The target is the HicB protein from Cyanophyceae, possibly a single domain of it: MQYKGYEAVIEYDENDRLFFGRVINIEDIIVFDGLSVDELEQAFKTVIEQYLTDCQTLNKNPNQPTYSLSSHER

The starting binder is an antibody Fv: VH: QVQLVQSGAEVKKPGASVKVSCKASGYTFGYGAMNWMRQAPGQGLEWMGWISLYSGIIKYADKFQGRVTFTLDTSISTAYMELSRLRSDDTAVYYCARSENHGGGEAYWGQGTLVTVSS VL: DVVMTQSPLSLPVTLGQPASISCRSSQSLLYPDGSNLLHWYLQKPGQSPQLLIYKASKRASGVPDRFSGSGSGTDFTLKISRVEAEDVGVYYCMQDIGASHTFGQGTKLEIK

Structure prediction before any mutation:
Amino acid sequence: MQYKGYEAVIEYDENDRLFFGRVINIEDIIVFDGLSVDELEQAFKTVIEQYLTDCQTLNKNPNQPTYSLSSHER
Amino acid sequence: QVQLVQSGAEVKKPGASVKVSCKASGYTFGYGAMNWMRQAPGQGLEWMGWISLYSGIIKYADKFQGRVTFTLDTSISTAYMELSRLRSDDTAVYYCARSENHGGGEAYWGQGTLVTVSS
Amino acid sequence: DVVMTQSPLSLPVTLGQPASISCRSSQSLLYPDGSNLLHWYLQKPGQSPQLLIYKASKRASGVPDRFSGSGSGTDFTLKISRVEAEDVGVYYCMQDIGASHTFGQGTKLEIK
Repeated sequence: MQYKGYEAVIEYDENDRLFFGRVINIEDIIVFDGLSVDELEQAFKTVIEQYLTDCQTLNKNPNQPTYSLSSHER
Repeated sequence: QVQLVQSGAEVKKPGASVKVSCKASGYTFGYGAMNWMRQAPGQGLEWMGWISLYSGIIKYADKFQGRVTFTLDTSISTAYMELSRLRSDDTAVYYCARSENHGGGEAYWGQGTLVTVSS
Repeated sequence: DVVMTQSPLSLPVTLGQPASISCRSSQSLLYPDGSNLLHWYLQKPGQSPQLLIYKASKRASGVPDRFSGSGSGTDFTLKISRVEAEDVGVYYCMQDIGASHTFGQGTKLEIK
């Protein structure tokens, strides 16, 4: 799942029948949840927009995703 | 900054219920999750579950499922934890905290609410 | 659920000396992006817990650089290079790799 260059891993909790997501390849911790894929996608976009707003308010540069270069032969 | 202010200490009898509030102030309430923890006197931290501040979706710790209820009142930026059928070993300080780390890796915790259960 | 085991449970330390706290999980905390979903908290006397280290090795905002975290998978360590008086309290590790979270038992650090 991707939005504005951020990528997330999605997991399904079978016991409570819920989806939860975690943004990857960044230092900060950003999580979100939903009961359907559509809800989860909307939650992802909302949490990223709020993260960017919070960074602006706190005078903090938002973390940018980092990826291993070994996956993209150079 | 986000601040979490909890309701005051409570004294309850066994079999009663308690409802602890956690009011968020600052610039945001409608994203992330509110976690609930407790700490019995002289004991460690115990996670009770979370409620999504965006969706209202809840995950309870297995130990508390069936006795605990999390709710939100978004109009006043407040989360609630209600624990029913109280026992003396439910005597603890109850904390709310946000599970996500943003704005530099900080987690925000309430000041704690002492709940004493005694006959 | 994932069981978190800390050692030692009590840690008397001479002021200015190093301290080390171990945390072991019953399951790997390694996430698909190579990060470890293990966090450290300090609860100072009479206070709420505060975040020290997140994702095993990253210092939270405002945490002194004498605190460091290391480890991967199931074995993690918090180190204090030189203990100061304000470091007294109970240290907890916590995992959030799944929807359910668990804390270690806590390590009480005190100056001897």

The site spans strands carrying F20, R22, V31 and D33, a loop from I24 to I30, and a helical face including T46, Q50 and D54. Target residues have no prefix, while H: and L: mark the binder's heavy and light chains, each numbered sequentially. Every structure and binding outcome here comes from prediction, with nothing measured. Each mutant is built on and compared with the current lead, initially the starting binder.

What does L:D33→Y do in CDR-L1? The mutant is expected to be a weaker binder. The aspartate rests against I24 and hydrogen-bonds to the N25 backbone. Tyrosine may be too large to do likewise, though no reliable pose emerges to show it.

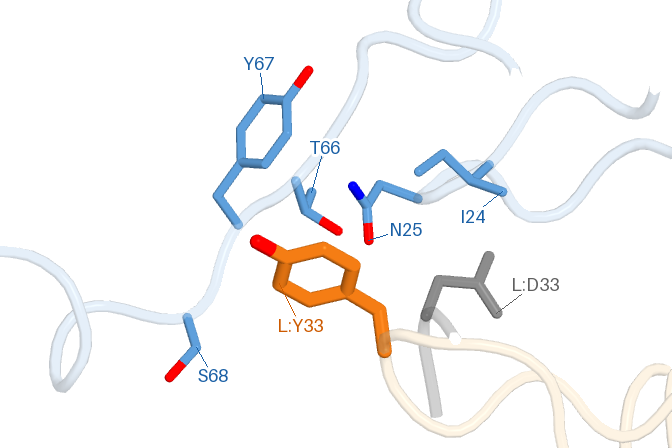
L:D33→Y overlaid on the earlier pose near I24 and N25, with the old side chain gray, the new one orange and target residues blue. Each close-up shows one of several predicted models, with close polar atoms joined by dashes; the description keeps to bonds found in a majority of the models.

How about H:Y27→K in CDR-H1? Weaker binding is predicted. The tyrosine only grazes L58 and the mutant's placement is uncertain, so the contacts leave this result unexplained.

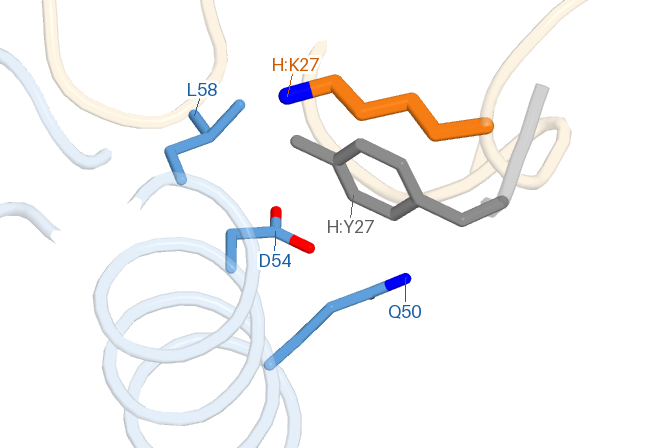
H:Y27→K beside Q50, D54 and L58.

What happens with H:A33→P in the same loop? This one is expected to be a stronger binder and becomes the current lead. Alanine has no consistent target contact, whereas proline sits against V31. Its ring plausibly fills a small gap beside that nonpolar side chain.

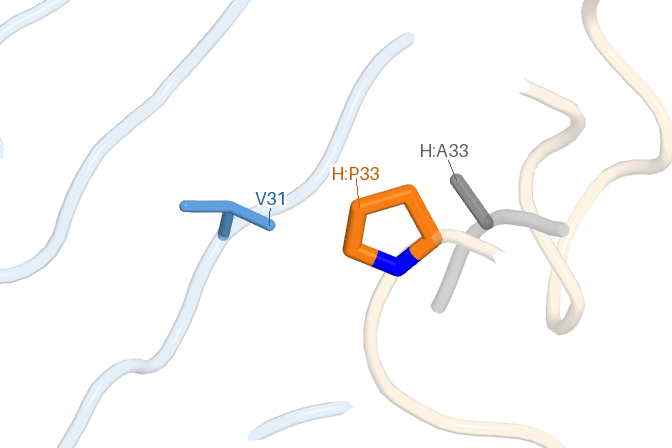
H:A33→P next to V31.

How does L:D33→N fare in CDR-L1? A much weaker binder is expected. Asparagine is close to aspartate in size, yet no dependable pose shows it keeping the I24 and N25 contacts. Since it and tyrosine both lose, the carboxylate itself may matter.

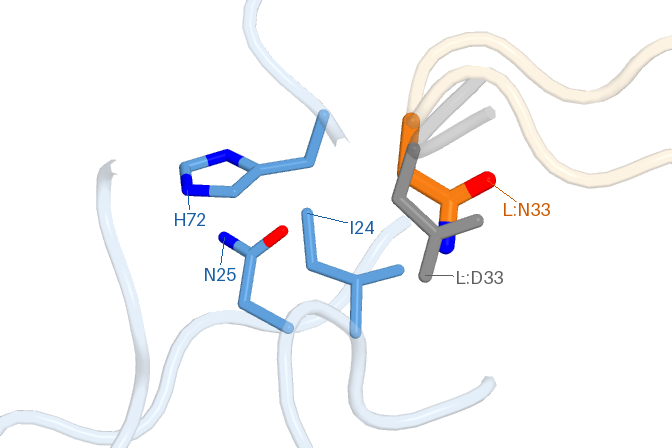
L:D33→N with I24, N25 and H72.

What follows from H:N101→G in CDR-H3? Binding is predicted to weaken. In the current lead, the asparagine lies against D28 and Y51, while glycine holds no lasting contact. The H:P33 contact with V31, the H:W50 contact with F20 and the L:D96 salt bridge to R22 also disappear, suggesting that a side chain here helps seat the wider interface.

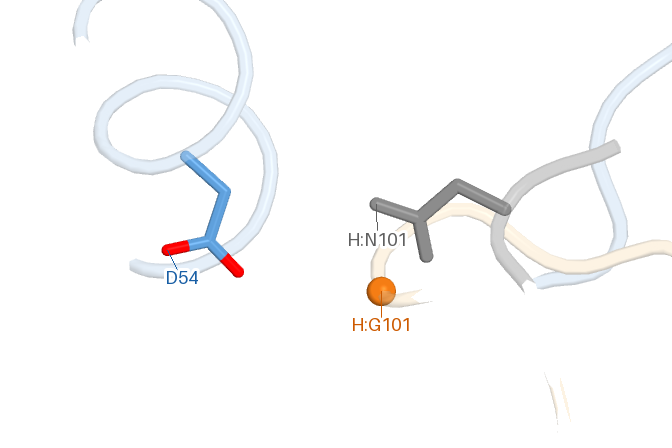
H:N101→G near D54, with the old binder overlaid on the new pose.

And H:H102→K, one position along? It is expected to be a weaker binder. Histidine brushes K60, and lysine only skims E27 and D28. H:N101 gains a backbone hydrogen bond with I29, but H:P33 leaves V31, and hydrogen bonds are lost from L:Y31 to E11 and from L:K55 to the E27 backbone. Those losses seem to outweigh the gain.

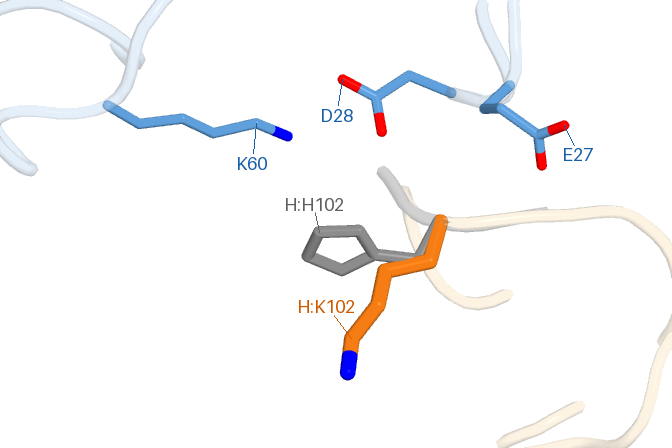
H:H102→K among E27, D28 and K60.

Where does L:I97→N in CDR-L3 leave the design? The prediction is a far weaker binder. Isoleucine hardly reaches E11 and the mutant has no trustworthy pose, so direct contacts do not explain the drop. The nonpolar side chain may instead support its own loop.

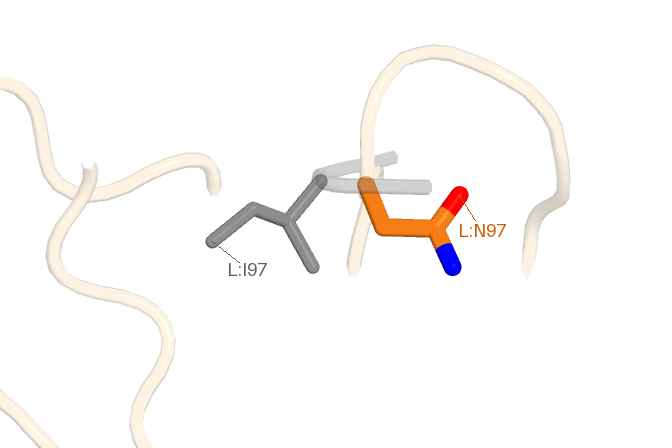
L:I97→N overlaid on the earlier pose, with no target residue close enough to draw.

What comes of L:L37→R in CDR-L1? Predicted binding falls. Leucine leans on R22, so arginine would bring two positive charges together. Repulsion is a reasonable inference, although the mutant's arrangement is unresolved.

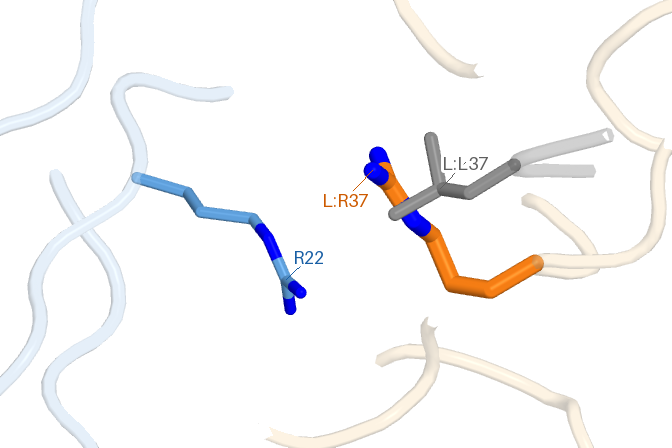
L:L37→R beside R22.

What does H:N101→E bring to CDR-H3? A weaker binder is expected, with no settled pose. The neutral asparagine touches D28 and Y51, and a negative charge probably sits poorly so near the acidic D28.

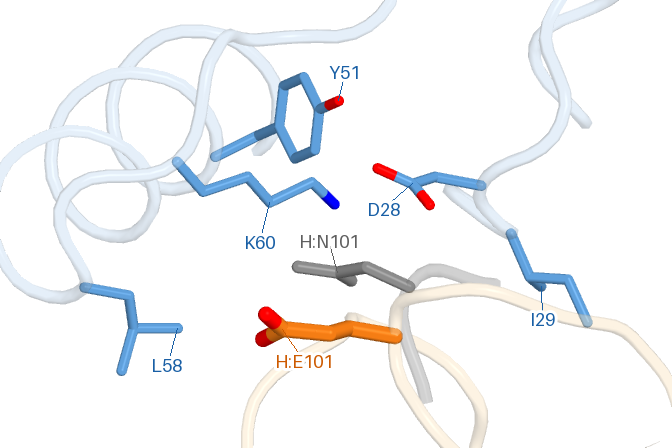
H:N101→E with D28, I29, Y51, L58 and K60.

How does H:K59→R play out in CDR-H2? This mutant is expected to be a much weaker binder. Lysine forms salt bridges with both D13 and D16, while the arginine version cannot be placed reliably. The charge is unchanged, so the fit may depend on lysine's reach and compact tip.

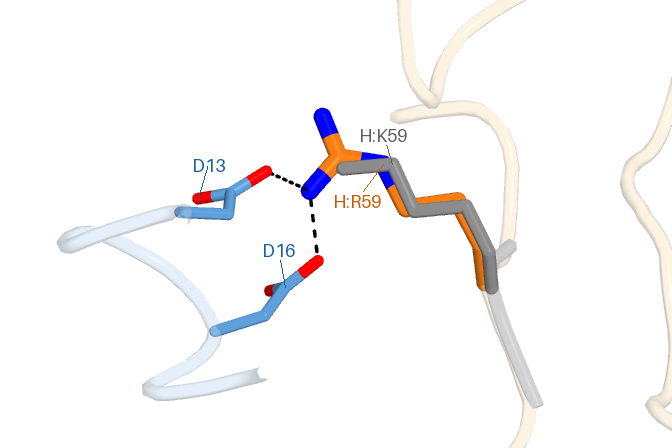
H:K59→R near D13 and D16.

What about H:Y31→W in CDR-H1? It is predicted to bind more weakly. Tyrosine lies along Q50 and D54 on the helix. The larger double ring might crowd that surface, but no clear pose confirms this.

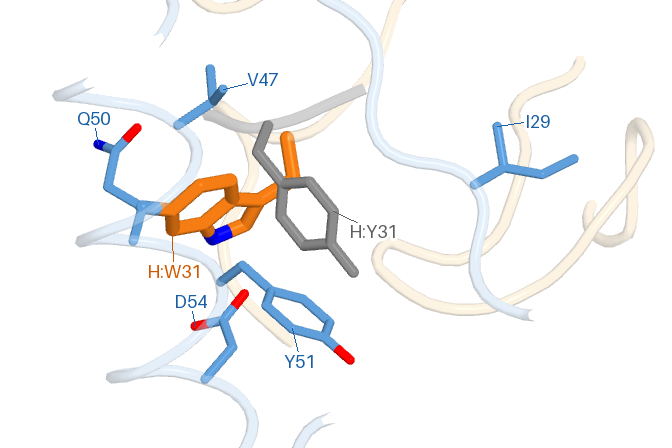
H:Y31→W with Q50, Y51 and D54 among its neighbors.

What is the effect of H:Y54→F in CDR-H2? The expectation is a weaker binder. In the current lead, tyrosine covers A43 and T46 and hydrogen-bonds to T46. Phenylalanine lacks the hydroxyl, which is a likely cause, though its own contacts remain uncertain.

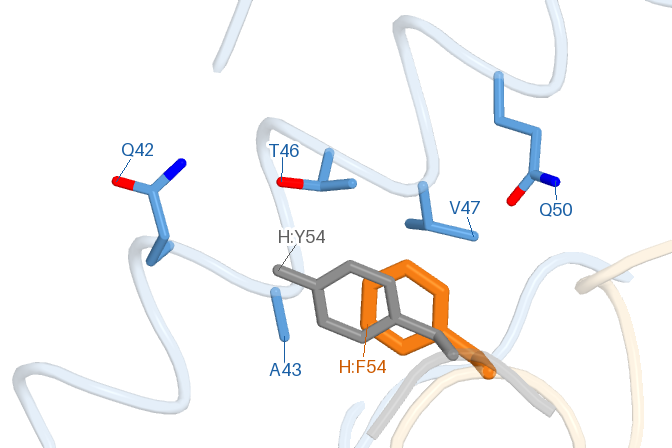
H:Y54→F alongside Q42, A43, T46, V47 and Q50.

How does the design respond to L:D96→R in CDR-L3? Predicted binding drops steeply, and no credible pose results. Aspartate holds R22 through a salt bridge and a backbone hydrogen bond. Reversing its charge presumably turns attraction into repulsion.

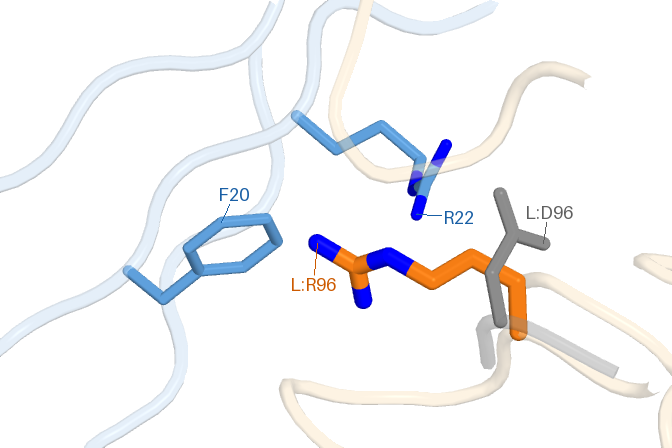
L:D96→R overlaid on the earlier pose near F20 and R22.

And L:Y31→G in CDR-L1? It is expected to be a far weaker binder. Tyrosine spreads across V9, R22 and I24 and hydrogen-bonds to E11. Glycine offers neither ring nor hydroxyl, which may be why the mutant finds no well-defined position on the target.

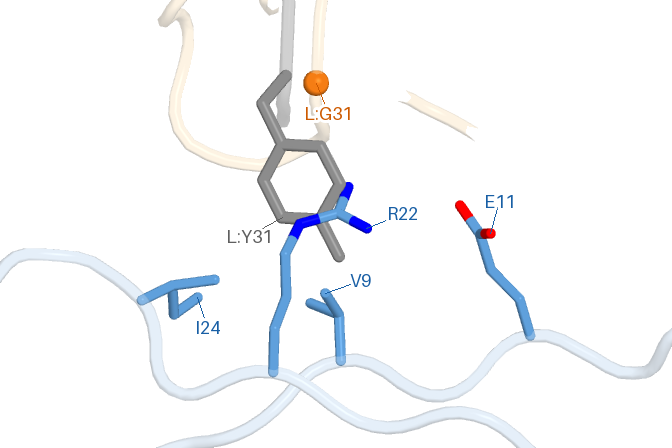
L:Y31→G amid V9, E11, R22 and I24.

What happens when CDR-H3 takes H:G103→K? Weaker binding is expected. Glycine makes only glancing contact with D28 and the mutant's pose is doubtful, so contacts say little. The loop may need glycine's small size or backbone freedom.

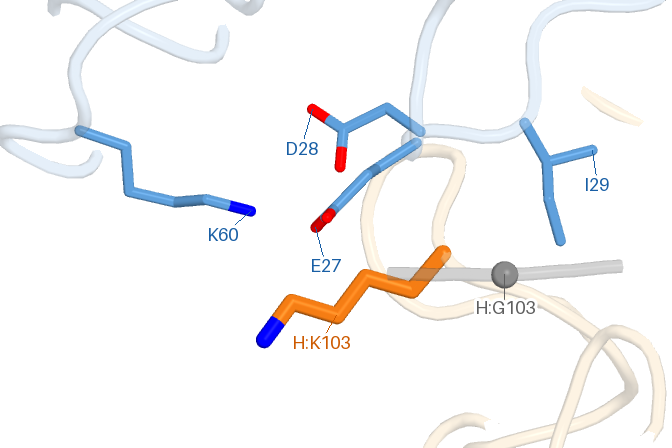
H:G103→K overlaid on the earlier pose near E27, D28, I29 and K60.

How does H:N101→L fare in that loop? It is expected to be a stronger binder, and the mutation joins H:A33→P in the current lead. Where asparagine touches D28 and Y51, leucine settles against I29 and forms a backbone-to-backbone hydrogen bond with it. The H:G103 backbone also gains a hydrogen bond to D28. Taken with the glycine and glutamate results, this suggests that a nonpolar side chain helps hold the two loops together.

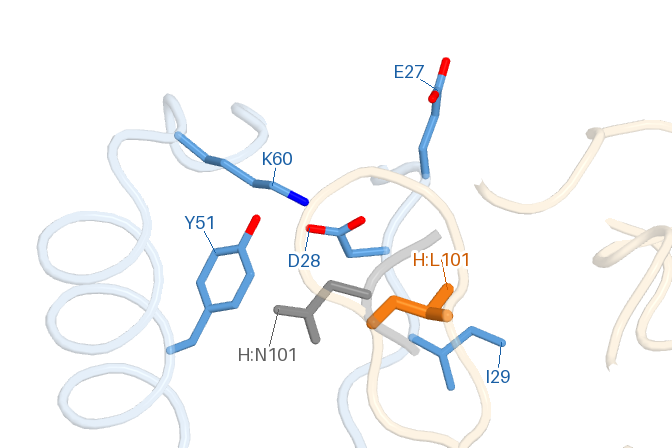
H:N101→L with E27, D28, I29, Y51 and K60.

What does H:K59→D do in CDR-H2? A far weaker binder is predicted, without a dependable pose. An acid replaces the lysine that bridges D13 and D16, and probably repels both. Since arginine also does badly, the position appears to need lysine's shape as well as its charge.

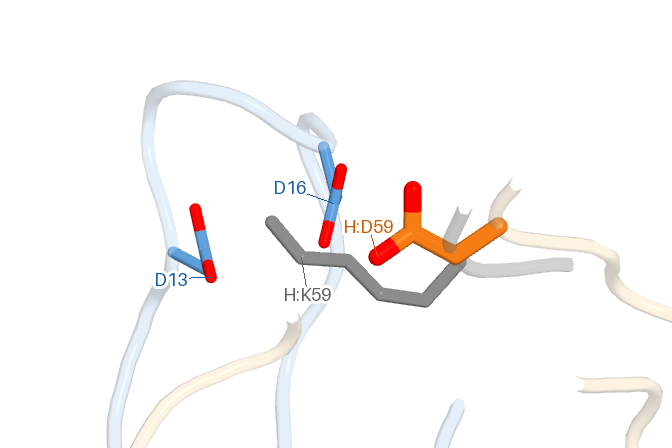
H:K59→D beside D13 and D16.

What about H:S99→L in CDR-H3? The mutant is expected to be a stronger binder and takes over as the current lead. Serine and leucine both merely graze I29, so direct contact does not explain the gain. Elsewhere, H:E100 comes to rest on V31 while H:W50 loses L18, hinting at an indirect adjustment of the fit.

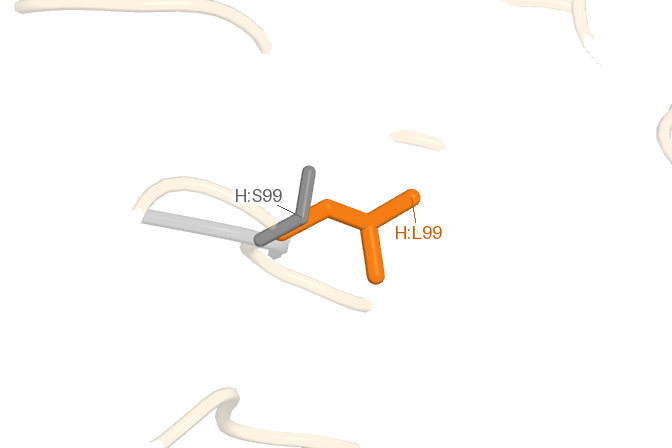
H:S99→L, with no target residue near enough to draw.

The best design of the series carries H:A33→P/H:S99→L/H:N101→L: VH: QVQLVQSGAEVKKPGASVKVSCKASGYTFGYGPMNWMRQAPGQGLEWMGWISLYSGIIKYADKFQGRVTFTLDTSISTAYMELSRLRSDDTAVYYCARLELHGGGEAYWGQGTLVTVSS VL: DVVMTQSPLSLPVTLGQPASISCRSSQSLLYPDGSNLLHWYLQKPGQSPQLLIYKASKRASGVPDRFSGSGSGTDFTLKISRVEAEDVGVYYCMQDIGASHTFGQGTKLEIK

It is expected to be a much stronger binder than the start, although confidence in its modelled interface is only moderate.

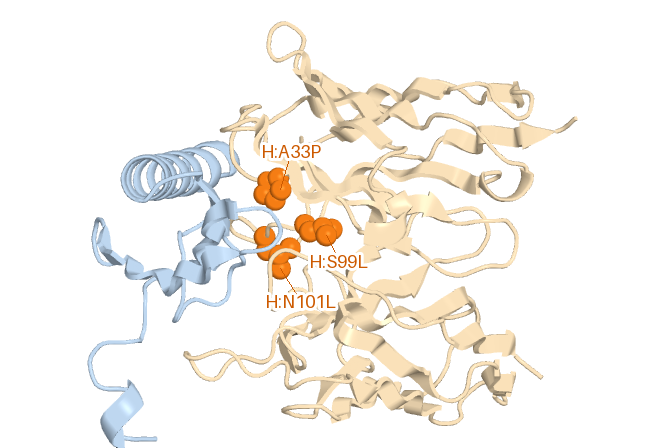
The whole final complex, with the target pale blue, the binder pale orange and side chains that differ from the start as orange spheres.

What, then, does this target want from a binder? The predictions favor closely matched polar partners: lysine at H:59 for D13 and D16, aspartate at L:96 for R22, and aspartate at L:33 beside I24 and the N25 backbone. They favor tyrosine at L:31, across V9, R22 and I24, and at H:31 and H:54 along the helix. The modelled interface also includes hydrogen bonds from H:S52 and H:S55 to the target's D33, and from L:K55 to the backbone of I26 through D28, though no mutant tests those positions.

Nonpolar side chains are preferred at several points: proline at H:33 against V31, leucine at H:101 against I29, and leucine at L:37 against R22. Leucine at H:99 also helps predicted binding, perhaps indirectly.

The predictions argue against placing like charges together, stripping side chains from L:31 or H:101, and assuming that a chemically similar residue will fit an established contact. They also favor keeping H:Y27, H:H102, H:G103 and L:I97, where replacing a residue that scarcely meets the target at the time still lowers expected binding.